# Mutating a minibinder against PilI

The target was the twitching motility protein PilI from Cellvibrionaceae.

Target sequence: MSSNEGFQALLDLAAKTRTNSLPIPAEGDEAPRQSGIGFSLLGRRFIAPMGQIAEMLEIPPSTRLPGVQPWVIGLANVRGRLLPLFDMAVFFGGTSLGQRRQQRALVIDTDQLYSGLVVDQAYGMQHFTSDLYKEHVDDVPDAVAPFVKGGYVDASGVSWALFDMYAIANFSKFMNAASA

Starting binder sequence: SFDEELYEAVMEALEDLKEEFTREAIERAMELVDRLAEENGWPPEDREILRMILEELLEQGEYMSENQIKFQVNLLERIVNAIMEEAEEAEED

Folding the sequences together gives this model.
Amino acid sequence: MSSNEGFQALLDLAAKTRTNSLPIPAEGDEAPRQSGIGFSLLGRRFIAPMGQIAEMLEIPPSTRLPGVQPWVIGLANVRGRLLPLFDMAVFFGGTSLGQRRQQRALVIDTDQLYSGLVVDQAYGMQHFTSDLYKEHVDDVPDAVAPFVKGGYVDASGVSWALFDMYAIANFSKFMNAASA
Amino acid sequence: SFDEELYEAVMEALEDLKEEFTREAIERAMELVDRLAEENGWPPEDREILRMILEELLEQGEYMSENQIKFQVNLLERIVNAIMEEAEEAEED
């Protein structure tokens, strides 16, 4: 078998590999871009991944519940569904720092959880690239740390901790504490 | 006593909703909760909270996930126990 045939086969494979790679976005060698909803809690800025928040509400009127944990605000009727509201600052062992008018409910609507998580402020959509990512973030309270997956520093030098909102739904203490 | 038997029947009916949600099960739980509230003279505002949750389960429960149903039932159980505990404290003092 001649070496010219083997060499040409390698060239054909390389060409096919490059051709197949060219239609794919160049982000294969770059870390993923991250978009999400910015919010504050306990004096710290966070970002929730874009797909994890179903909607953001001004705090609706709610009915207080007897015999629940202090972080359970009440039940709100949102378009005919009862939305439990939770004070996330209190859940994590602090107190709300903002005025009520600044607070927002970040709605989680999954098979695991339908709830409004009340945060101190919402800052709208934020965008970061992987070069801004940091694996370690400072000033995250211990109670919050299990839900933080790194963070970003924006162009203004503001640090944003990446908060995995779906981790709340899998946190058994959160779900059982509502029942106990 | 009769209150203890009715309370236990209520809690069993609520626990049954977490295992298998059916229209018959929610209607039985509603009836038993109403009887417990009437027998104990619970405040109207407390009865209304329980009614809100039970009616959502009745009307929307077939569209709710198992975990969403469990969450609502756990709230019901906690509220029932809190109302019962409040009544016992008032009698002792």
């Amino acid at each position: 078998m001649s070496s010219n045939e083997g060499f040409q086969a390698l060239l054909d494979l390389a060409a096919k590999t490059r051709t197949n790679s060219l239609p794919i976005p160049a982000e294969g060698d770059e870390a993923p871009r991250q978009s999400g909803i910015g919010f504050s809690l306990l004096g710290r800025r966070f970002i929730a991944p874009m797909g994890q928040i179903a909607e953001m509400l001004e705090i609706p009127p709610s009915t207080r519940l007897p015999g629940v944990q202090p972080w359970v605000i009440g039940l709100a009727n949102v378009r005919g569904r009862l939305l439990p509201l939770f004070d996330m600052a209190v859940f994590f062992g602090g107190t709300s720092l903002g005025q009520r008018r600044q607070q927002r409910a970040l709605v989680i609507d999954t098979d695991q959880l339908y709830s409004g998580l009340v945060v101190d402020q919402a800052y709208g959509m934020q965008h970061f690239t992987s070069d801004l990512y940091k694996e370690h973030v400072d000033d995250v309270p211990d109670a919050v740390a299990p839900f933080v997956k790194g963070g970003y520093v924006d162009a203004s030098g503001v640090s944003w901790a990446l908060f995995d909102m779906y981790a709340i739904a899998n946190f058994s203490k959160f779900m059982n504490a509502a029942s106990a | 006593s009769f209150d203890e038997e009715l309370y236990e029947a209520v809690m069993e009916a609520l626990e049954d909703l977490k295992e298998e949600f059916t229209r018959e099960a929610i209607e039985r739980a509603m009836e038993l909760v109403d009887r417990l509230a009437e027998e104990n003279g619970w405040p109207p505002e407390d009865r209304e909270i329980l009614r809100m949750i039970l009616e959502e389960l009745l009307e929307q429960g077939e569209y709710m996930s198992e975990n969403q149903i469990k969450f609502q039932v756990n709230l019901l159980e906690r509220i029932v126990n809190a109302i019962m505990e409040e009544a016992e404290e008032a009698e002792e003092d």

All structures and outcomes here were predicted by computer, and none was tested experimentally.

## Round 1: A82M

A82M lengthened an alanine in binder helix 4 that only grazed the target loop residues P66 and G67. The variant came out far behind the starting design in the prediction and was dropped. It could not be placed reliably on the target. Methionine may have been too long to sit beside this loop.

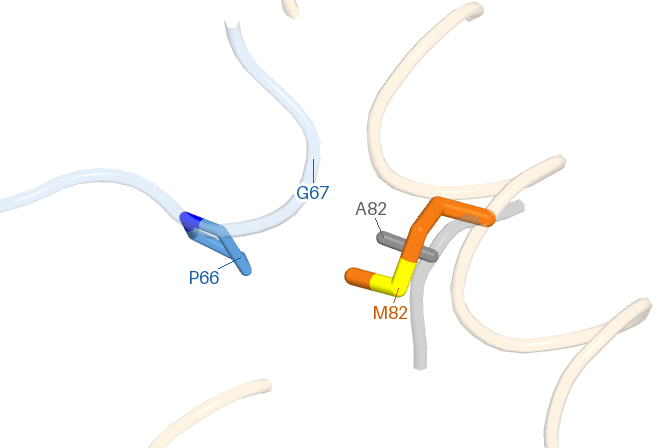
Binder mutation A82M, with the old side chain in gray, the new one in orange and target residues P66 and G67 in blue. The close-ups each come from a single predicted structure, whose polar contacts are dashed; the text goes by what most predictions agree on, which may be fewer bonds.

## Round 2: Q68T

Binder Q68, in helix 4, hydrogen-bonded to the backbone of target T110, and Q68T replaced it with threonine. Predicted binding was reduced, so the starting design remained the running best. No dependable binding position emerged. Threonine is also polar, but it was probably too short to bridge the gap that glutamine spanned.

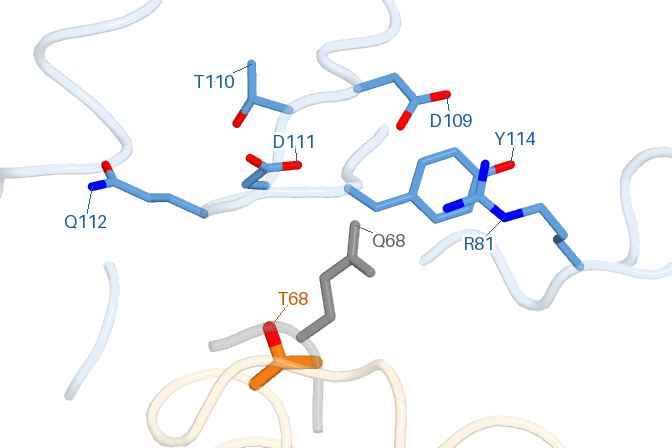
Binder mutation Q68T with target residues including R81, D109, T110 and Y114.

## Round 3: F71Y

F71Y added a hydroxyl to a ring in binder helix 4 that lay against target M175 and A178. This variant was expected to be a much weaker binder and was discarded. Its position on the target was uncertain. One plausible reason was that the hydroxyl would have had to shed water in nonpolar surroundings without gaining a hydrogen-bond partner.

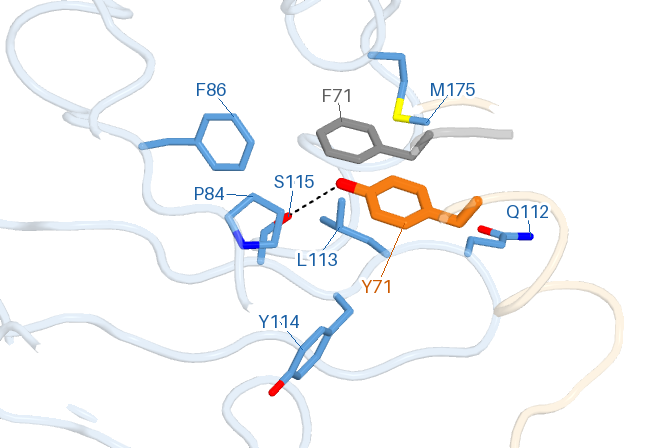
Binder mutation F71Y with target residues including P84, F86, L113 and M175.

## Round 4: Q72F

Q72F put an aromatic ring in binder helix 4, where a glutamine had only brushed target L82. Predicted binding was greatly improved, and the variant became the running best. The new F72 rested against target P84, while binder M52 gained a contact with target L75. The ring probably covered a hydrophobic part of the target's strands that the polar amide had matched poorly.

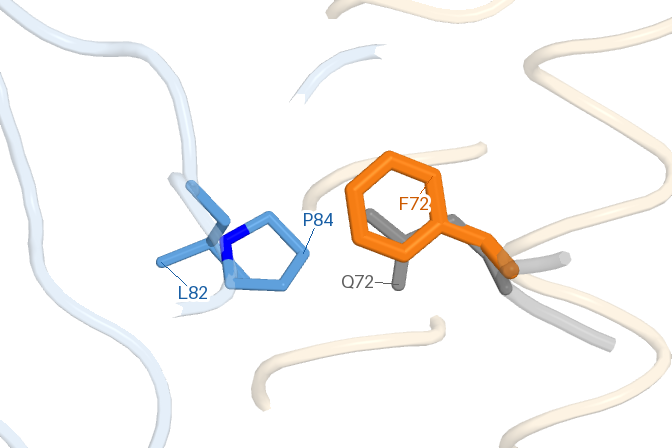
Binder mutation Q72F with target L82 and P84.

## Round 5: E56D

Binder E56, in helix 3, touched target R81 and L82 and hydrogen-bonded to the latter's backbone; E56D shortened it by one carbon. The variant came out ahead in the prediction, and the mutation was carried forward with Q72F.

D56 kept the hydrogen bond and the contact with target L82 but no longer leaned on R81. No added contact explained the gain. Aspartate has the same charge and less flexibility, so it may have held the bond at a smaller cost in lost motion.

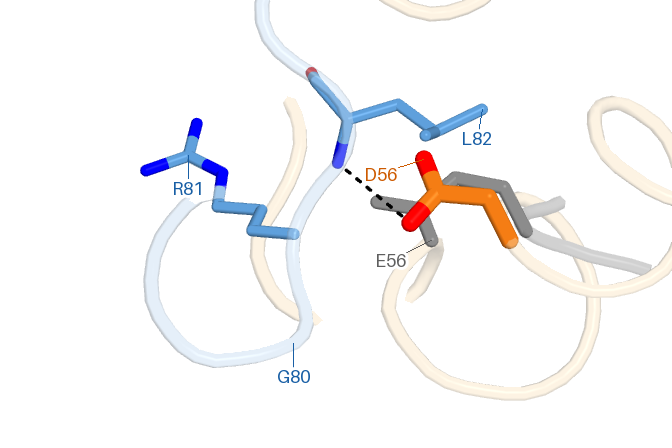
Binder mutation E56D with target G80, R81 and L82.

## Round 6: F71I+F72Y

F71I+F72Y changed neighboring rings in binder helix 4. In the running best, F71 touched target P84, F86 and A177, and binder F72 also met P84. The pair was far inferior by the score and was not kept.

Binder I71 touched target M175 instead, while binder Y72 stayed on P84 and added a hydrogen bond to the target backbone at L82. Binder Q68 moved its backbone bond from target T110 to Y114, and binder L75 lost contact with target L75. Removing the F71 ring may have shifted the helix, but neither mutation was tried alone.

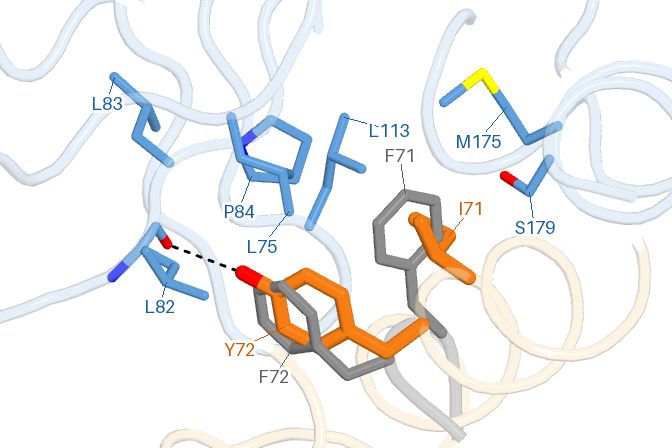
Binder mutations F71I+F72Y with target residues including L82, P84 and M175.

## Round 7: V80A

V80A trimmed a valine in binder helix 4 that had no consistent contact with the target. Predicted binding was essentially unchanged, and the running best kept its valine. Alanine also stayed clear of the target, which likely explained the tolerance. Binder I83 picked up a contact with target P66, to no evident benefit.

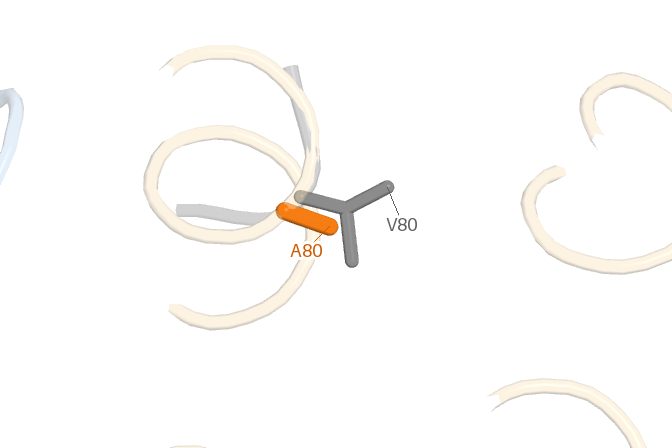
Binder mutation V80A, with no target residue near enough to be shown.

## Round 8: F71G

F71G removed the binder side chain that sat against target P84, F86 and A177. The variant was expected to be a weaker binder, so phenylalanine stayed. Glycine made no lasting target contact, and binder L75 parted from target L75, although binder Q68 gained a hydrogen bond to target R81.

Lost hydrophobic contact and glycine's poor helix-forming tendency probably both contributed. The setback was smaller than with the tyrosine or isoleucine variants, perhaps because a gap was easier to accommodate than a mismatched side chain, though those designs also differed elsewhere.

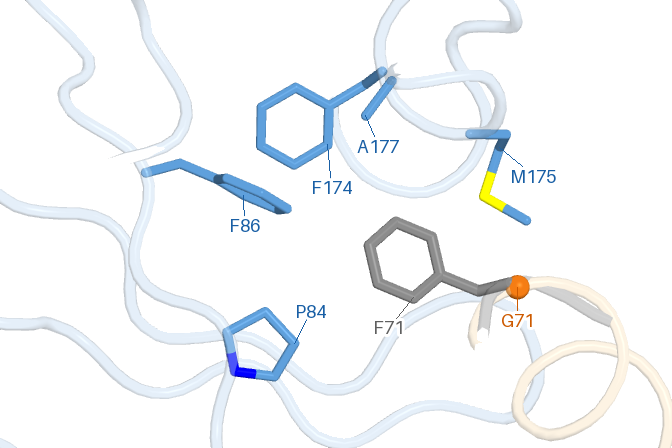
Binder mutation F71G with target P84, F86, F174, M175 and A177.

## Round 9: S65N+F72R

S65N+F72R altered a binder loop serine that touched target D111 and hydrogen-bonded to its backbone, along with the helix 4 ring resting on target P84. Predicted binding was sharply reduced, and both mutations were dropped. The modelled complex was too uncertain to assign contacts. A charged arginine plausibly suited the nonpolar surface at P84 poorly, but its effect could not be separated from that of S65N.

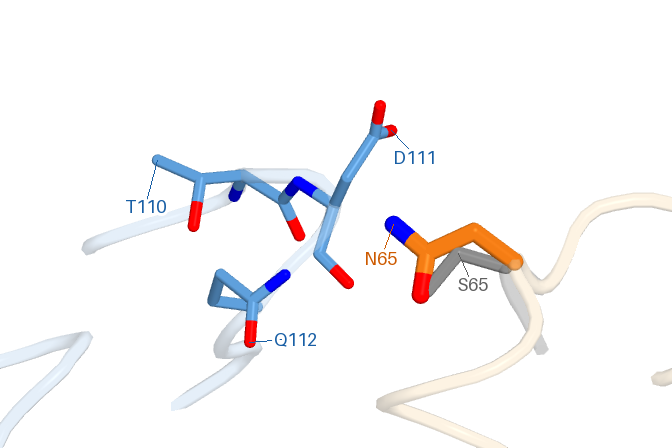
Binder mutation S65N, overlaid on the earlier design's pose, with target T110, D111 and Q112.

## Round 10: I49T+M52L

I49T+M52L changed binder helix 3, where I49 touched target T63 and M52 reached target T63, L75 and L82. In the prediction the variant fell far behind, leaving the running best as it was.

Binder T49 only skimmed the target loop from T63 to P66, and binder L52 kept T63 and L82 but lost target L75. New contacts from binder Q68 to target R81 and from binder A82 to target G67 did not compensate. Both replacements were shorter, and either or both may have loosened the fit of helix 3.

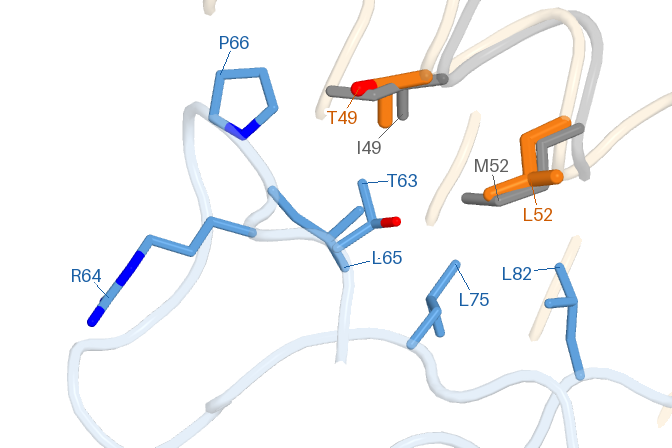
Binder mutations I49T+M52L with target T63, R64, L65, P66, L75 and L82.

## Round 11: N67D

N67D placed a negative charge early in binder helix 4, where asparagine lay against target Q112. The variant was inferior by the score and was set aside. D67 still touched Q112, but the contact between binder L75 and target L75 disappeared. Repulsion from nearby target D111 was a possible cause, though the contacts did not settle it.

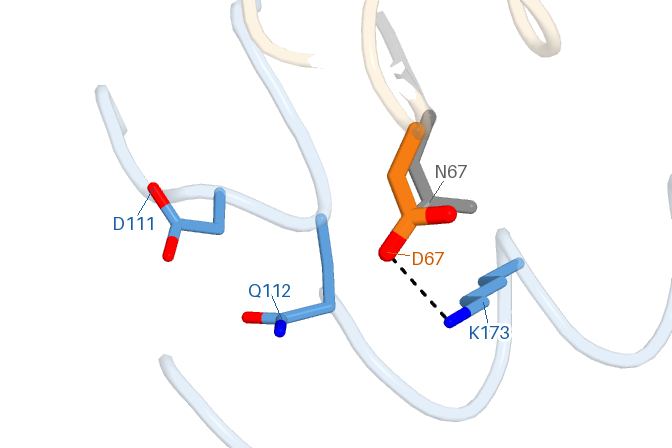
Binder mutation N67D with target D111, Q112 and K173.

## Round 12: S65T+R78T

S65T+R78T introduced two threonines. Binder S65, in the loop, touched target D111 and bonded to its backbone. Binder R78, in helix 4, lay against target G67, A178 and A180 and hydrogen-bonded to the backbones of G67 and A178. The variant was superior by the score, and both mutations joined Q72F and E56D in the running best.

T65 preserved the serine's interactions, while T78 kept only a contact with target A178. Binder Q68 gained a hydrogen bond to target R81, and binder F71 reached target L113. The arginine's bonds thus appeared dispensable here. Helix 4 may have settled more comfortably, but neither mutation could be credited alone.

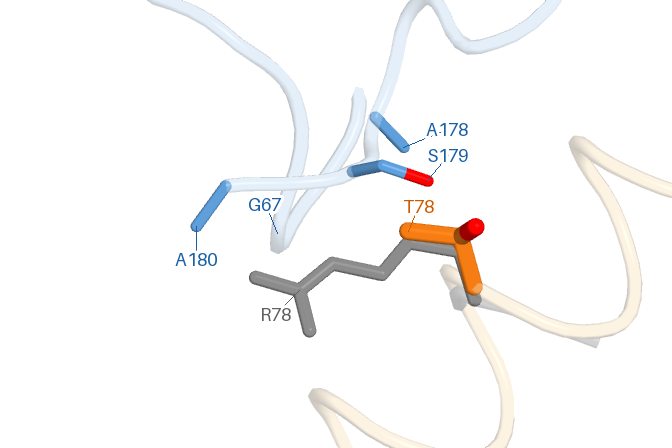
Binder mutation R78T with target G67, A178, S179 and A180.

## Round 13: L75E

Binder L75, in the middle of helix 4, nestled against target L65 and L75, and L75E made it acidic. The resulting design was expected to be a far weaker binder and was not carried forward. It found no well-defined place on the target. Burying a carboxylate among leucines, with nothing to balance its charge, was probably too costly.

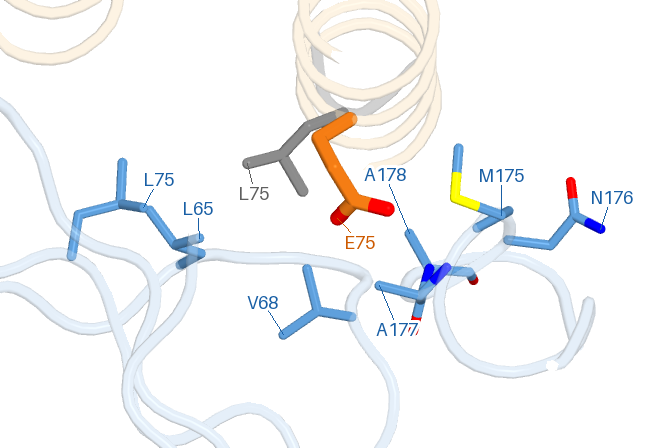
Binder mutation L75E, overlaid on the earlier design's pose, with target residues including L65, V68 and L75.

## Round 14: M11N

M11N replaced a methionine in binder helix 1 that made no regular contact with the target. The variant came out about level in the prediction, and the running best retained methionine. Asparagine did not engage the target either, as would be expected of a position outside the interface.

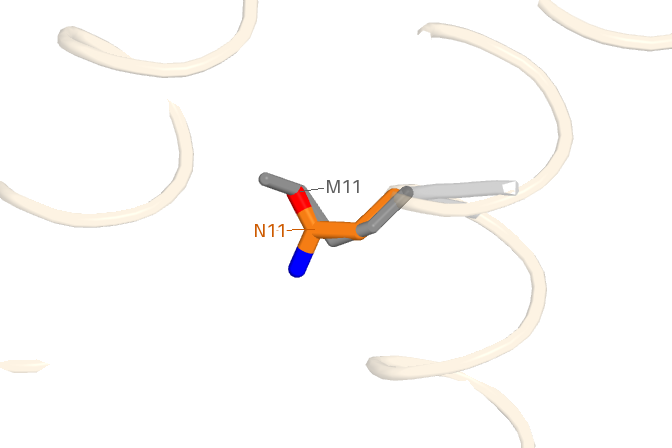
Binder mutation M11N, with no target residue close enough to appear.

## Round 15: L75N+I83H

L75N+I83H made two positions in binder helix 4 more polar. The leucine had touched target L65 and L75, and the isoleucine target P66. Predicted binding was greatly reduced, so neither mutation was kept. No trustworthy arrangement of the complex was found. Lost hydrophobic contact at binder position 75 would agree with round 13, although I83H may also have contributed.

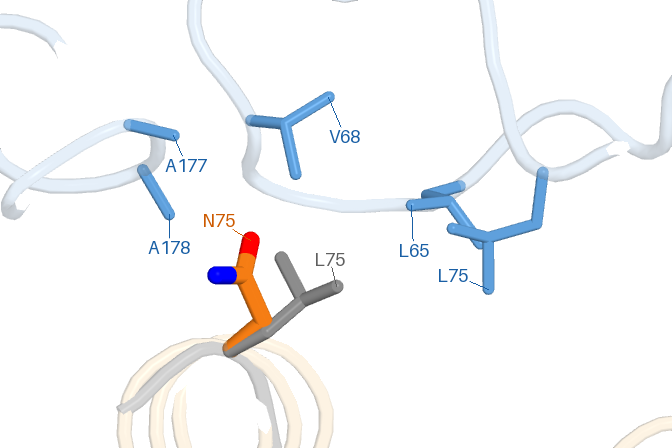
Binder mutation L75N, overlaid on the earlier design's pose, with target L65, V68, L75, A177 and A178.

## Round 16: I53T+Q60R

I53T+Q60R changed binder helix 3, where I53 contacted target L75 and Q60 contacted target R81. By the score this variant was far inferior, and the running best stood.

Binder T53 made only glancing contact with target L75 and L82. Binder R60 touched target G80 and R81 and hydrogen-bonded to the G80 backbone. Although binder I49 gained target L65, binder M52 lost target T63 and L75, and binder F72 lost target L82. A looser hydrophobic fit, a positive charge beside R81, or both may have outweighed the new bond.

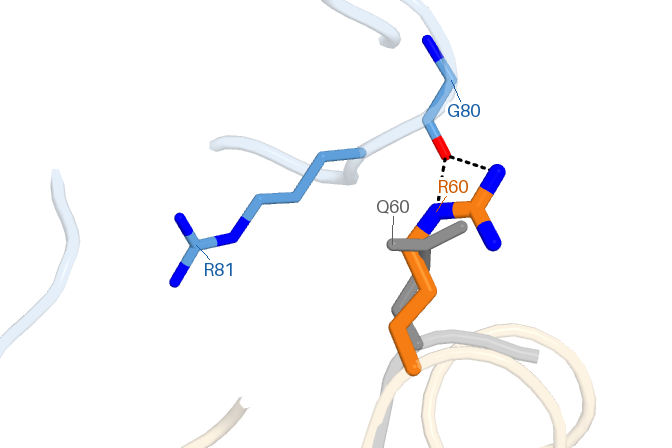
Binder mutation Q60R with target G80 and R81.

## The final design and what the predictions favored

The best design overall came from round 12 and carried E56D+S65T+Q72F+R78T. It was expected to be a much stronger binder than the starting design, and its interface was predicted with confidence.

Final binder sequence: SFDEELYEAVMEALEDLKEEFTREAIERAMELVDRLAEENGWPPEDREILRMILEDLLEQGEYMTENQIKFFVNLLETIVNAIMEEAEEAEED

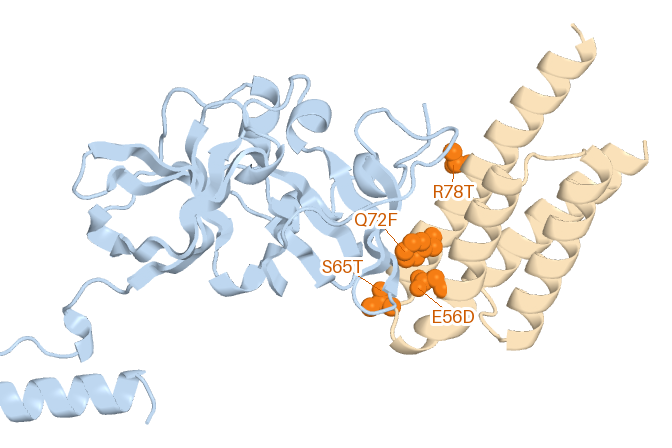
The whole final complex, with the target in pale blue, the binder in pale orange and the side chains of E56D+S65T+Q72F+R78T as orange spheres.

The predictions favored a hydrophobic face on binder helix 4. Phenylalanine at 72, the clearest single gain, covered target L82 and P84. Phenylalanine at binder position 71 met target P84, F86, L113 and A177, and leucine at 75 met target L65 and L75. Binder I79 and I83 continued this face to target P66. In helix 3, binder I49, M52 and I53 appeared best left large and nonpolar against target T63, L75 and L82, though they were changed only in pairs of mutations.

Around this core, the predictions favored polar binder residues of suitable length: aspartate at 56 for the backbone of target L82, glutamine at 68 for target R81, D109 and T110, and neutral asparagine at 67 beside target D111. Threonines at binder positions 65 and 78 were favored together, while 11 and 80 tolerated the replacements tried.

The binder changes to avoid, by these predictions, were polar or charged residues in the hydrophobic core, loss or hydroxylation of the F71 ring, threonine at 68, an acid at 67 and a long side chain at 82. Added hydrogen bonds did not rescue variants that gave up hydrophobic contact with target L75.